# Editing a minibinder against an Aha1 family protein

The target is an Activator of Hsp90 ATPase 1 family protein from Actinomycetes: MTKREPTGRVAATAAGRALLLERYFDADIDEVWASITESDRTARWFGRWTGTPGVGAEVMVTMGFEEGSPTMPMTITACEPPRRLCLQATDEYGEWNLEVLIDRDGERTRLTFLHHLGAGTDPGETGPGWEFYLDALVAAEAGRSLPDFDEGYFPGMVAYYRGE

The starting binder had 86 residues: SFFSFFFSQFFYRFLKRVIRRLYRQGVKSRFSYLTSQSSQEIHEKLMSDAEFRRELYEFLKSKLEDPDELYALVSSFKEIDERAAQ

Backbone model:
């Protein structure tokens, strides 16, 4: 009986604090890049998207694993295939600045996910949320069943991310 | 009402899960109907009705014993109180 353990941390970067999580894949870099950029692939773990991609472009992401399958706009702020993707989303309470980096770590492909935090932003909900979605990515890439959204992420990881 | 919906639903799903568990244990309350509401409906009610929010918080806090659940409850309601005050 194994409890889910948080894998991420809040790190200092040149741009300020970021929530940082890493995942590893046996697949090559191009395969992992496809998993995070092709709409029929992102639909398997995060959300299907539409629109014409390009730096500065706004795409519409349908969050199929969220209640009600909400659609939200996301702006591509950097795209350097197959290694770097940056996205921005804004809602009435703030900005979401996301960065994905893909590189080799020995014989494995490493994906580094960064959620750049504003001053005073508390990752207590976003930390567990990204733990779930990145576990879902790993599962989808492996052809395994997705993790259960309601088990092991919230409330269990909240204290870790809020720094108790 | 466009609060960061895609991550906040963990909290509202947690609330419904707790209320449903309490109901099955024989702890009924006027909050039991929340299990049939959407996360967005619960969010809007908590943001707009400070007395309801306070009473729900006090009810849940009095019934929970698990430290992880209590921490999430306390810290999340603190966040909601701060946002509702603006």

The target's site combined an aromatic patch (Trp96, Trp130, Phe149, Phe154) with acidic loops carrying Glu66, Glu67, Asp91 and Asp150. The binder met it mainly with its N-terminal loop, first helix and last helix. Nobody measured binding here: every structure and effect is a computed prediction.

## Phe3Leu and Phe6Pro

Introducing Phe3Leu and Phe6Pro into the binder gave a predicted improvement in binding. Leu3 only grazed the target's Tyr93, and Pro6 kept just Trp96 among Phe6's former partners. Meanwhile, binder Phe5 gained packing against target Phe46, Met63 and Met72, suggesting that the loop had settled differently. This mutant became the working design.

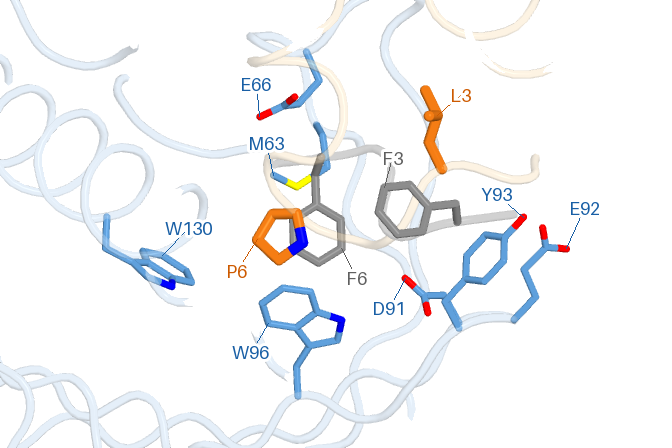
Phe6Pro and Phe3Leu near target Met63, Tyr93 and Trp96, with old side chains gray, new ones orange and target residues blue. Here and below, any dashes link polar atoms that lie close in one sampled model; the description keeps to bonds found in a majority of the models.

## Ser8His and Phe10Tyr

Ser8His with Phe10Tyr was predicted to improve binding. Ser8 had hardly touched the target, whereas His8 hydrogen-bonded to its Asp91 and packed against Tyr93 and Trp96. Tyr10 stayed against target Phe149 and Phe154 and added a hydrogen bond to Glu66. Polar rings plausibly suit a surface mixing aromatics and acids. Both edits were kept.

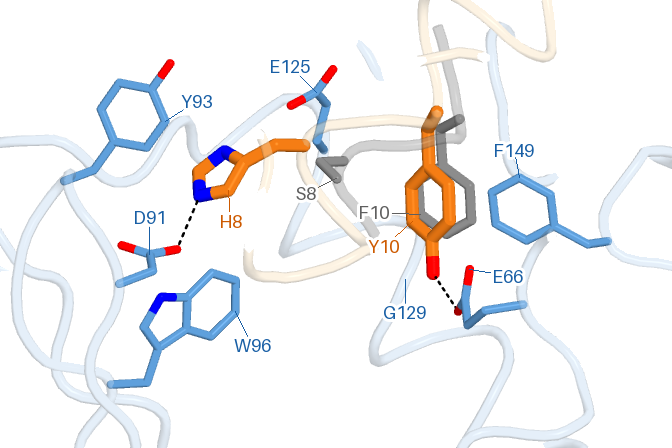
Phe10Tyr and Ser8His with target Glu66, Asp91, Tyr93 and Phe149.

## Phe5Leu and Ser39Tyr

Phe5Leu plus Ser39Tyr weakened predicted binding. Leu5 left the largely hydrophobic patch around target Met63, Met72 and Trp96, and binder His8 lost its bond to Asp91. Tyr39 still bonded to target Glu67, but without serine's backbone hydrogen bond. Neither edit was kept.

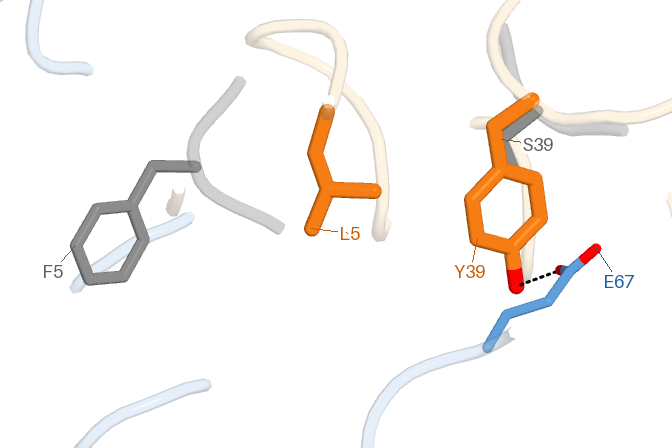
Phe5Leu and Ser39Tyr, with the old binder laid onto the new pose and target Glu67 shown.

## Phe5Leu and Lys16Met

Where Phe5Leu and Lys16Met were made, predicted affinity slipped. Leu5 again left the patch, this time for target Glu92, while uncharged Met16 gave up the salt bridge to Glu67. Either loss could have mattered, and the mutant was dropped.

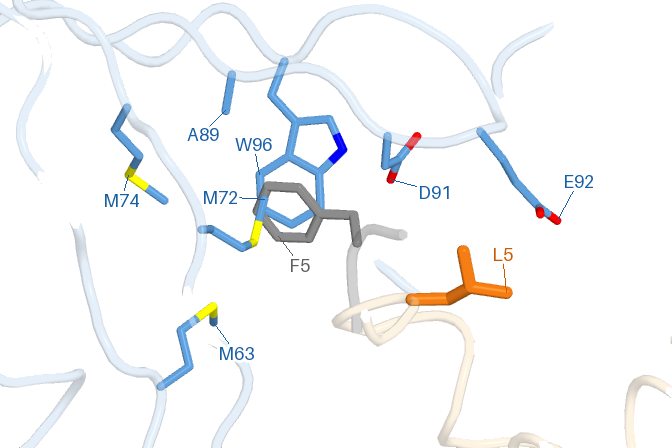
Phe5Leu with target Met63, Met72, Glu92 and Trp96.

## His8Tyr and Glu79Asn

Introducing His8Tyr and Glu79Asn brought no real shift in predicted binding. Tyr8 reproduced histidine's contacts. In the last helix, Asn79 replaced a like-charge approach to target Asp122 with a hydrogen bond but lost a salt bridge to Arg162, perhaps an even trade. The working design stood.

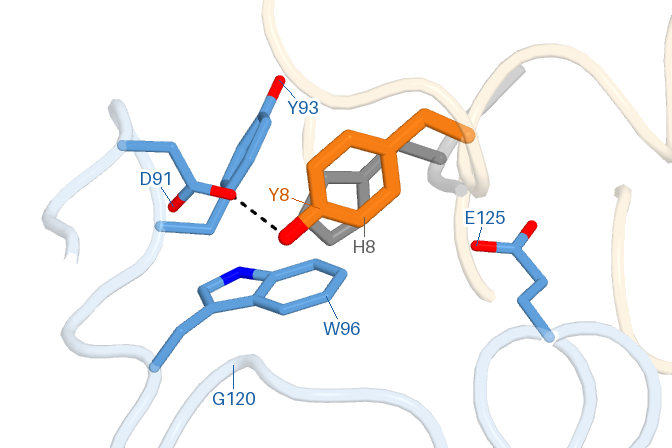
His8Tyr with target Asp91, Tyr93 and Trp96.

## Phe7Trp, Lys16Met and Tyr71Gln

Phe7Trp, Lys16Met and Tyr71Gln together were predicted to impair binding severely. The complex could not be modelled reliably, so the new contacts are unknown. Phe7 had nestled among target Trp96, Trp130 and Tyr133, Lys16 had paired with Glu67, and Tyr71 had covered Val158, Ala159 and Arg162. All three were restored.

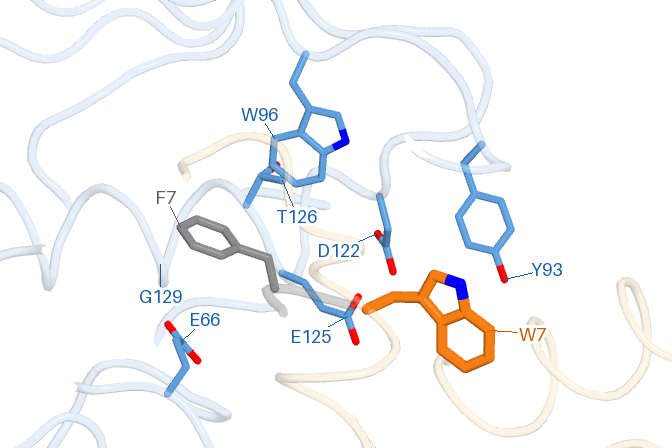
Phe7Trp laid onto the earlier design's pose, near target Trp96, Thr126 and Gly129.

## Pro6Leu and His8Gly

Pro6Leu with His8Gly was predicted to weaken binding. Pro6 had by now packed against target Met63, Glu66, Pro70 and Met72; Leu6 merely brushed Glu66. Gly8 lost histidine's packing and hydrogen bond. Removing proline and adding glycine may also have loosened the loop. Both were discarded.

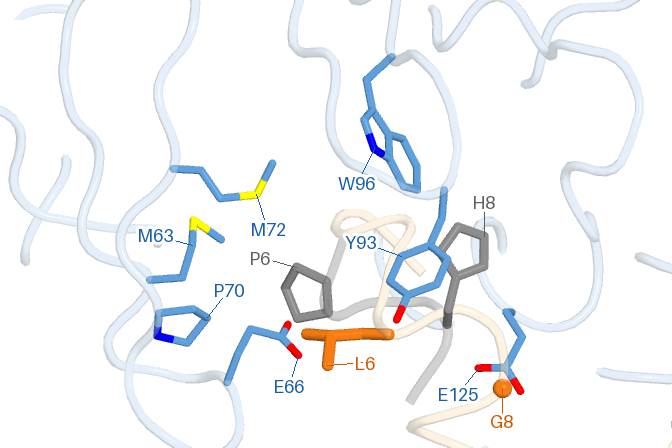
Pro6Leu and His8Gly with target Met63, Glu66, Pro70 and Tyr93.

## Phe11Arg and Arg17Lys

With Phe11Arg and Arg17Lys in place, computed affinity fell. Arg11 formed salt bridges to target Asp122 and Glu125 but stopped packing on Phe154. Lys17 lost arginine's salt bridge to Asp150 and its hydrogen bond to the Phe154 backbone. The new charge pairs apparently did not compensate, and the mutant was set aside.

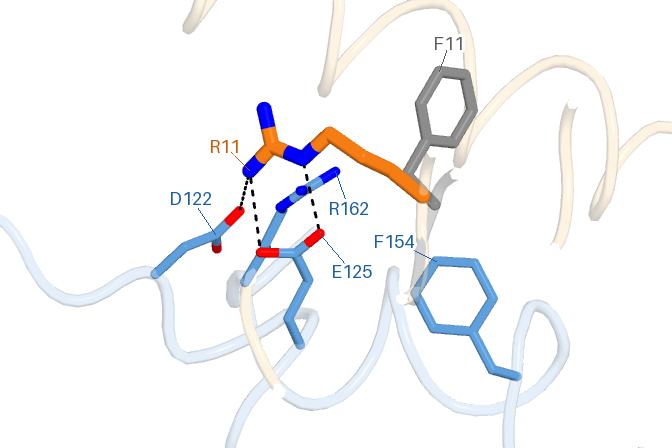
Phe11Arg with target Asp122, Glu125 and Phe154.

## Ser1Tyr, Gln9Lys and Glu69Phe

Introducing Ser1Tyr, Gln9Lys and Glu69Phe produced a predicted decline in binding. Tyr1 found no lasting partner, Lys9 only grazed the target, and Phe69 touched its Pro155 as glutamate had. These contacts explain little, although binder Arg13 lost a salt bridge to Glu66, and Ser76 a hydrogen bond to Arg162. None was kept.

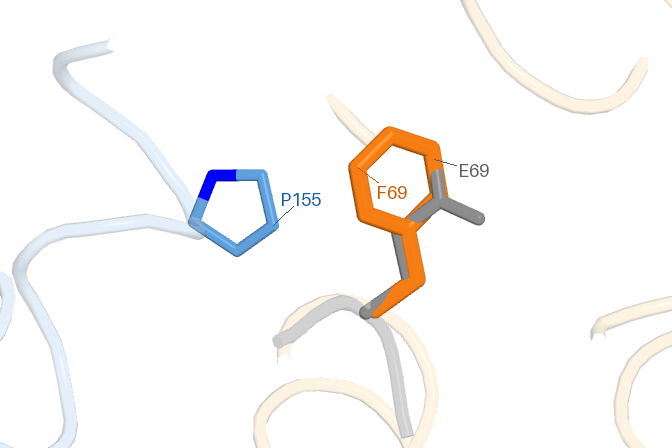
Glu69Phe beside target Pro155.

## Phe2His and Phe5Trp

Phe2His with Phe5Trp made little difference to predicted binding. Position 2 remained marginal, while Trp5 held none of Phe5's contacts with the target. That hydrophobic packing therefore seemed dispensable, unless gains along the binder's last helix offset its loss. The working design was unchanged.

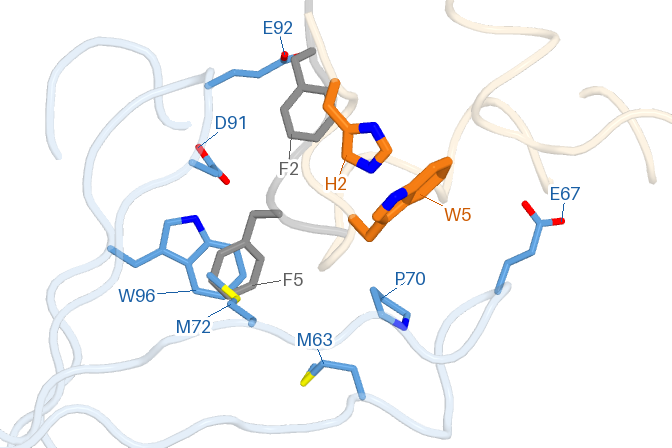
Phe5Trp and Phe2His with target Met63, Met72, Glu92 and Trp96.

## Ser1Met, Tyr10Met and Phe14Leu

Ser1Met, Tyr10Met and Phe14Leu were predicted to weaken binding sharply. Met1 gained packing on target Glu92 and Tyr93, and Leu14 kept Phe154 and Pro155, but Met10 lost the hydrogen bond to Glu66. That loss, or the removal of two rings beside Phe154, may have been responsible. The edits were dropped.

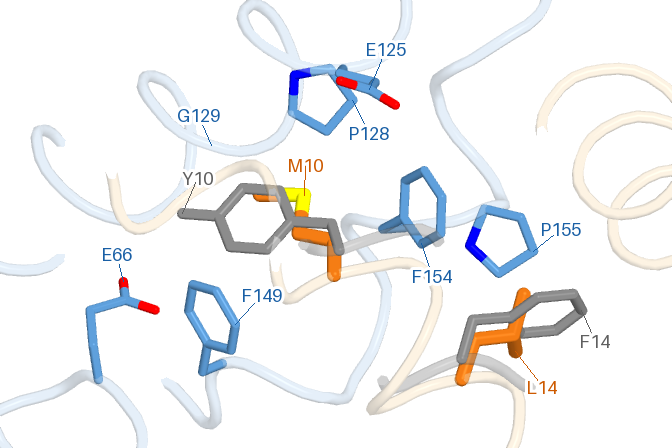
Tyr10Met and Phe14Leu with target Glu66, Phe149, Phe154 and Pro155.

## Phe7Met, Ser38Glu and Asp68Gly

Where Phe7Met, Ser38Glu and Asp68Gly were combined, modelled affinity plunged. Met7 touched the same target residues as Phe7, though a flexible chain may fit that aromatic pocket less well. Glu38 brought negative charge near target Glu67, and Gly68 lost a salt bridge to Lys3. With three possible causes, all were left behind.

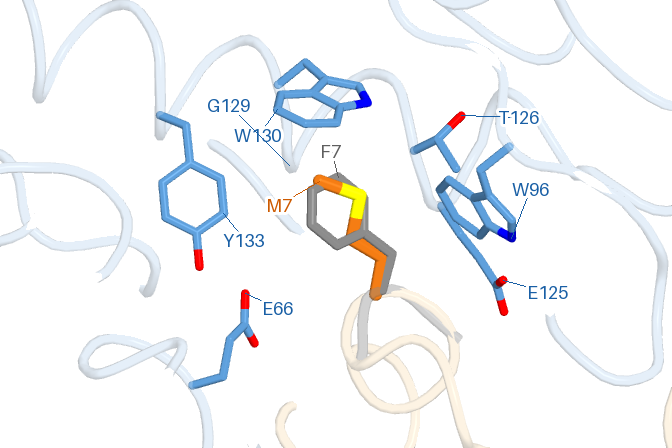
Phe7Met among target Trp96, Thr126, Trp130 and Tyr133.

## Phe5Asn, His8Asn and Glu79Ile

Introducing Phe5Asn, His8Asn and Glu79Ile yielded a predicted gain in binding. Asn5 kept only target Trp96, and Asn8 just skimmed Asp91 and Glu125, so the loop's contacts do not explain it. Ile79 packed against target Asp122 and Arg162, possibly helping by removing charge repulsion without giving up contact with either. This became the working design.

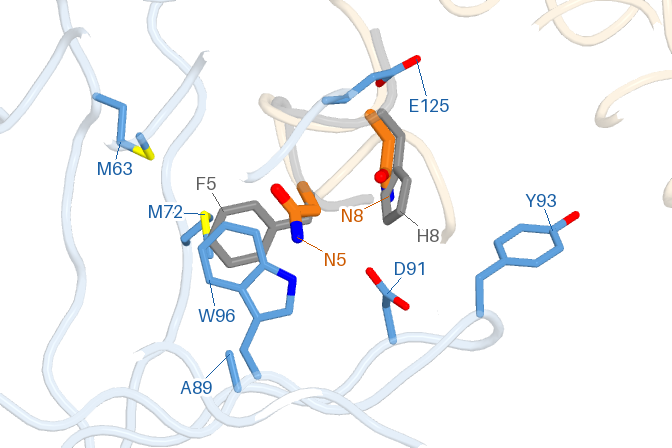
Phe5Asn and His8Asn with target Met72, Asp91, Trp96 and Glu125.

## Tyr10Trp and Phe11Tyr

Tyr10Trp with Phe11Tyr was expected to impair binding, according to the model. Trp10 still hydrogen-bonded to target Glu66 but shifted its packing from Glu66 and Glu125 to Pro128 and Phe132. Tyr11 stayed on Phe154. Shape may matter here as well as hydrogen bonding, and neither edit was kept.

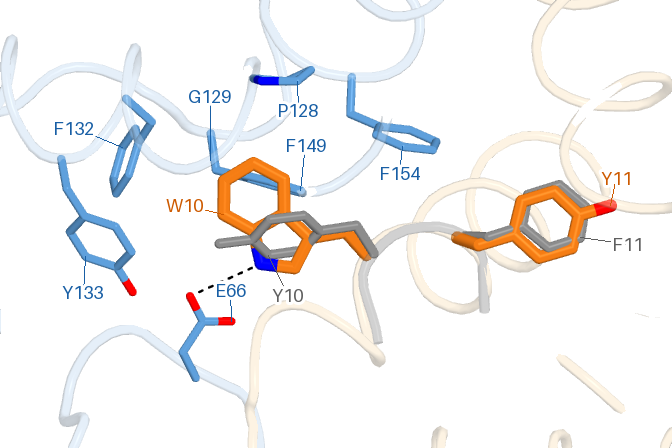
Tyr10Trp and Phe11Tyr with target Glu66, Pro128, Phe132 and Phe154.

## Ser1Gly, Phe2Ser and Ala50Pro

Ser1Gly, Phe2Ser and Ala50Pro were predicted to improve binding. Gly1 and Pro50 had no stable target contacts, and Ser2 gave up packing on target Tyr93. The benefit may have been indirect, since binder Arg83 now hydrogen-bonded to Tyr93 and the target's Gly120 backbone. All three joined the working design.

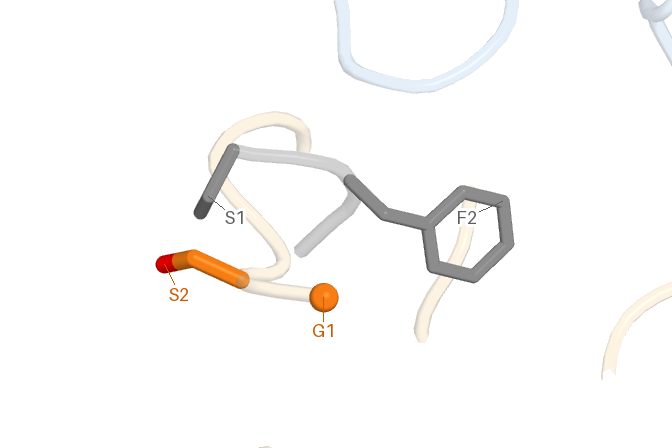
Phe2Ser and Ser1Gly, with the old binder laid onto the new pose and no target residue close enough to draw.

## Asn5Asp, Tyr10Phe and Ile79Lys

With Asn5Asp, Tyr10Phe and Ile79Lys, predicted affinity dropped steeply. Asn5 had by then hydrogen-bonded to target Asp91; Asp5, perhaps repelled, moved to Tyr93. Phe10 lacked the hydroxyl for Glu66. Although Lys79 formed salt bridges to target Asp122 and Glu125, the pose shifted and binder Pro6 lost much of its packing. The mutant was discarded.

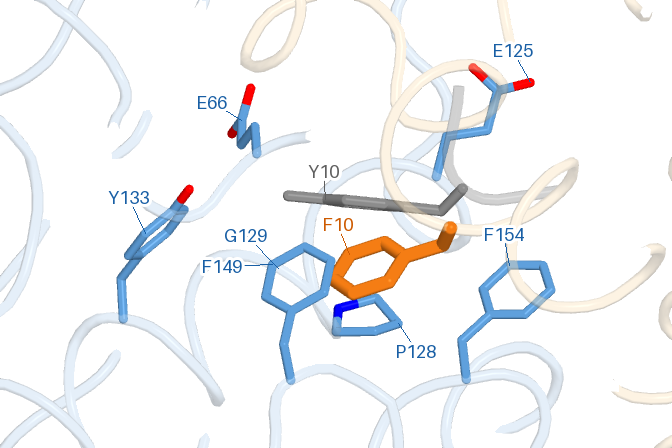
Tyr10Phe with target Glu66, Glu125, Phe149 and Phe154.

## What this target wants

The best design, predicted to bind far better than the start, carried Ser1Gly, Phe2Ser, Phe3Leu, Phe5Asn, Phe6Pro, Ser8Asn, Phe10Tyr, Ala50Pro and Glu79Ile: GSLSNPFNQYFYRFLKRVIRRLYRQGVKSRFSYLTSQSSQEIHEKLMSDPEFRRELYEFLKSKLEDPDELYALVSSFKIIDERAAQ

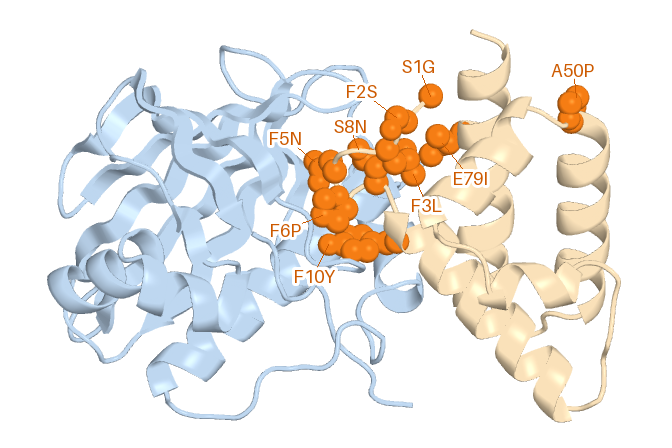
The final complex, with the target pale blue, the binder pale orange and changed side chains as orange spheres.

Because edits came in groups, individual preferences remain inferences. In the binder's loop, the predictions favor proline at 6 against target Met63 and Pro70, and phenylalanine at 7 among Trp96, Trp130 and Tyr133. Neutral asparagines at 5 and 8 suited target Asp91 in the final model, and positions 2 and 3 needed no aromatic ring.

In the first helix, they favor Tyr10, whose ring packs while its hydroxyl reaches target Glu66, and phenylalanines at 11 and 14 against Phe154. Binder Arg13, Lys16 and Arg17 supply positive charge for target Glu66, Glu67 and Asp150. In the last helix, binder Tyr71, Ser75, Ser76 and Ile79 gather around target Arg162, while Arg83 reaches Tyr93.

The predictions argue against replacing binder Phe7 or Tyr10, placing acids at 5 or 38 near the target's acidic loops, and giving up packing merely to gain a salt bridge.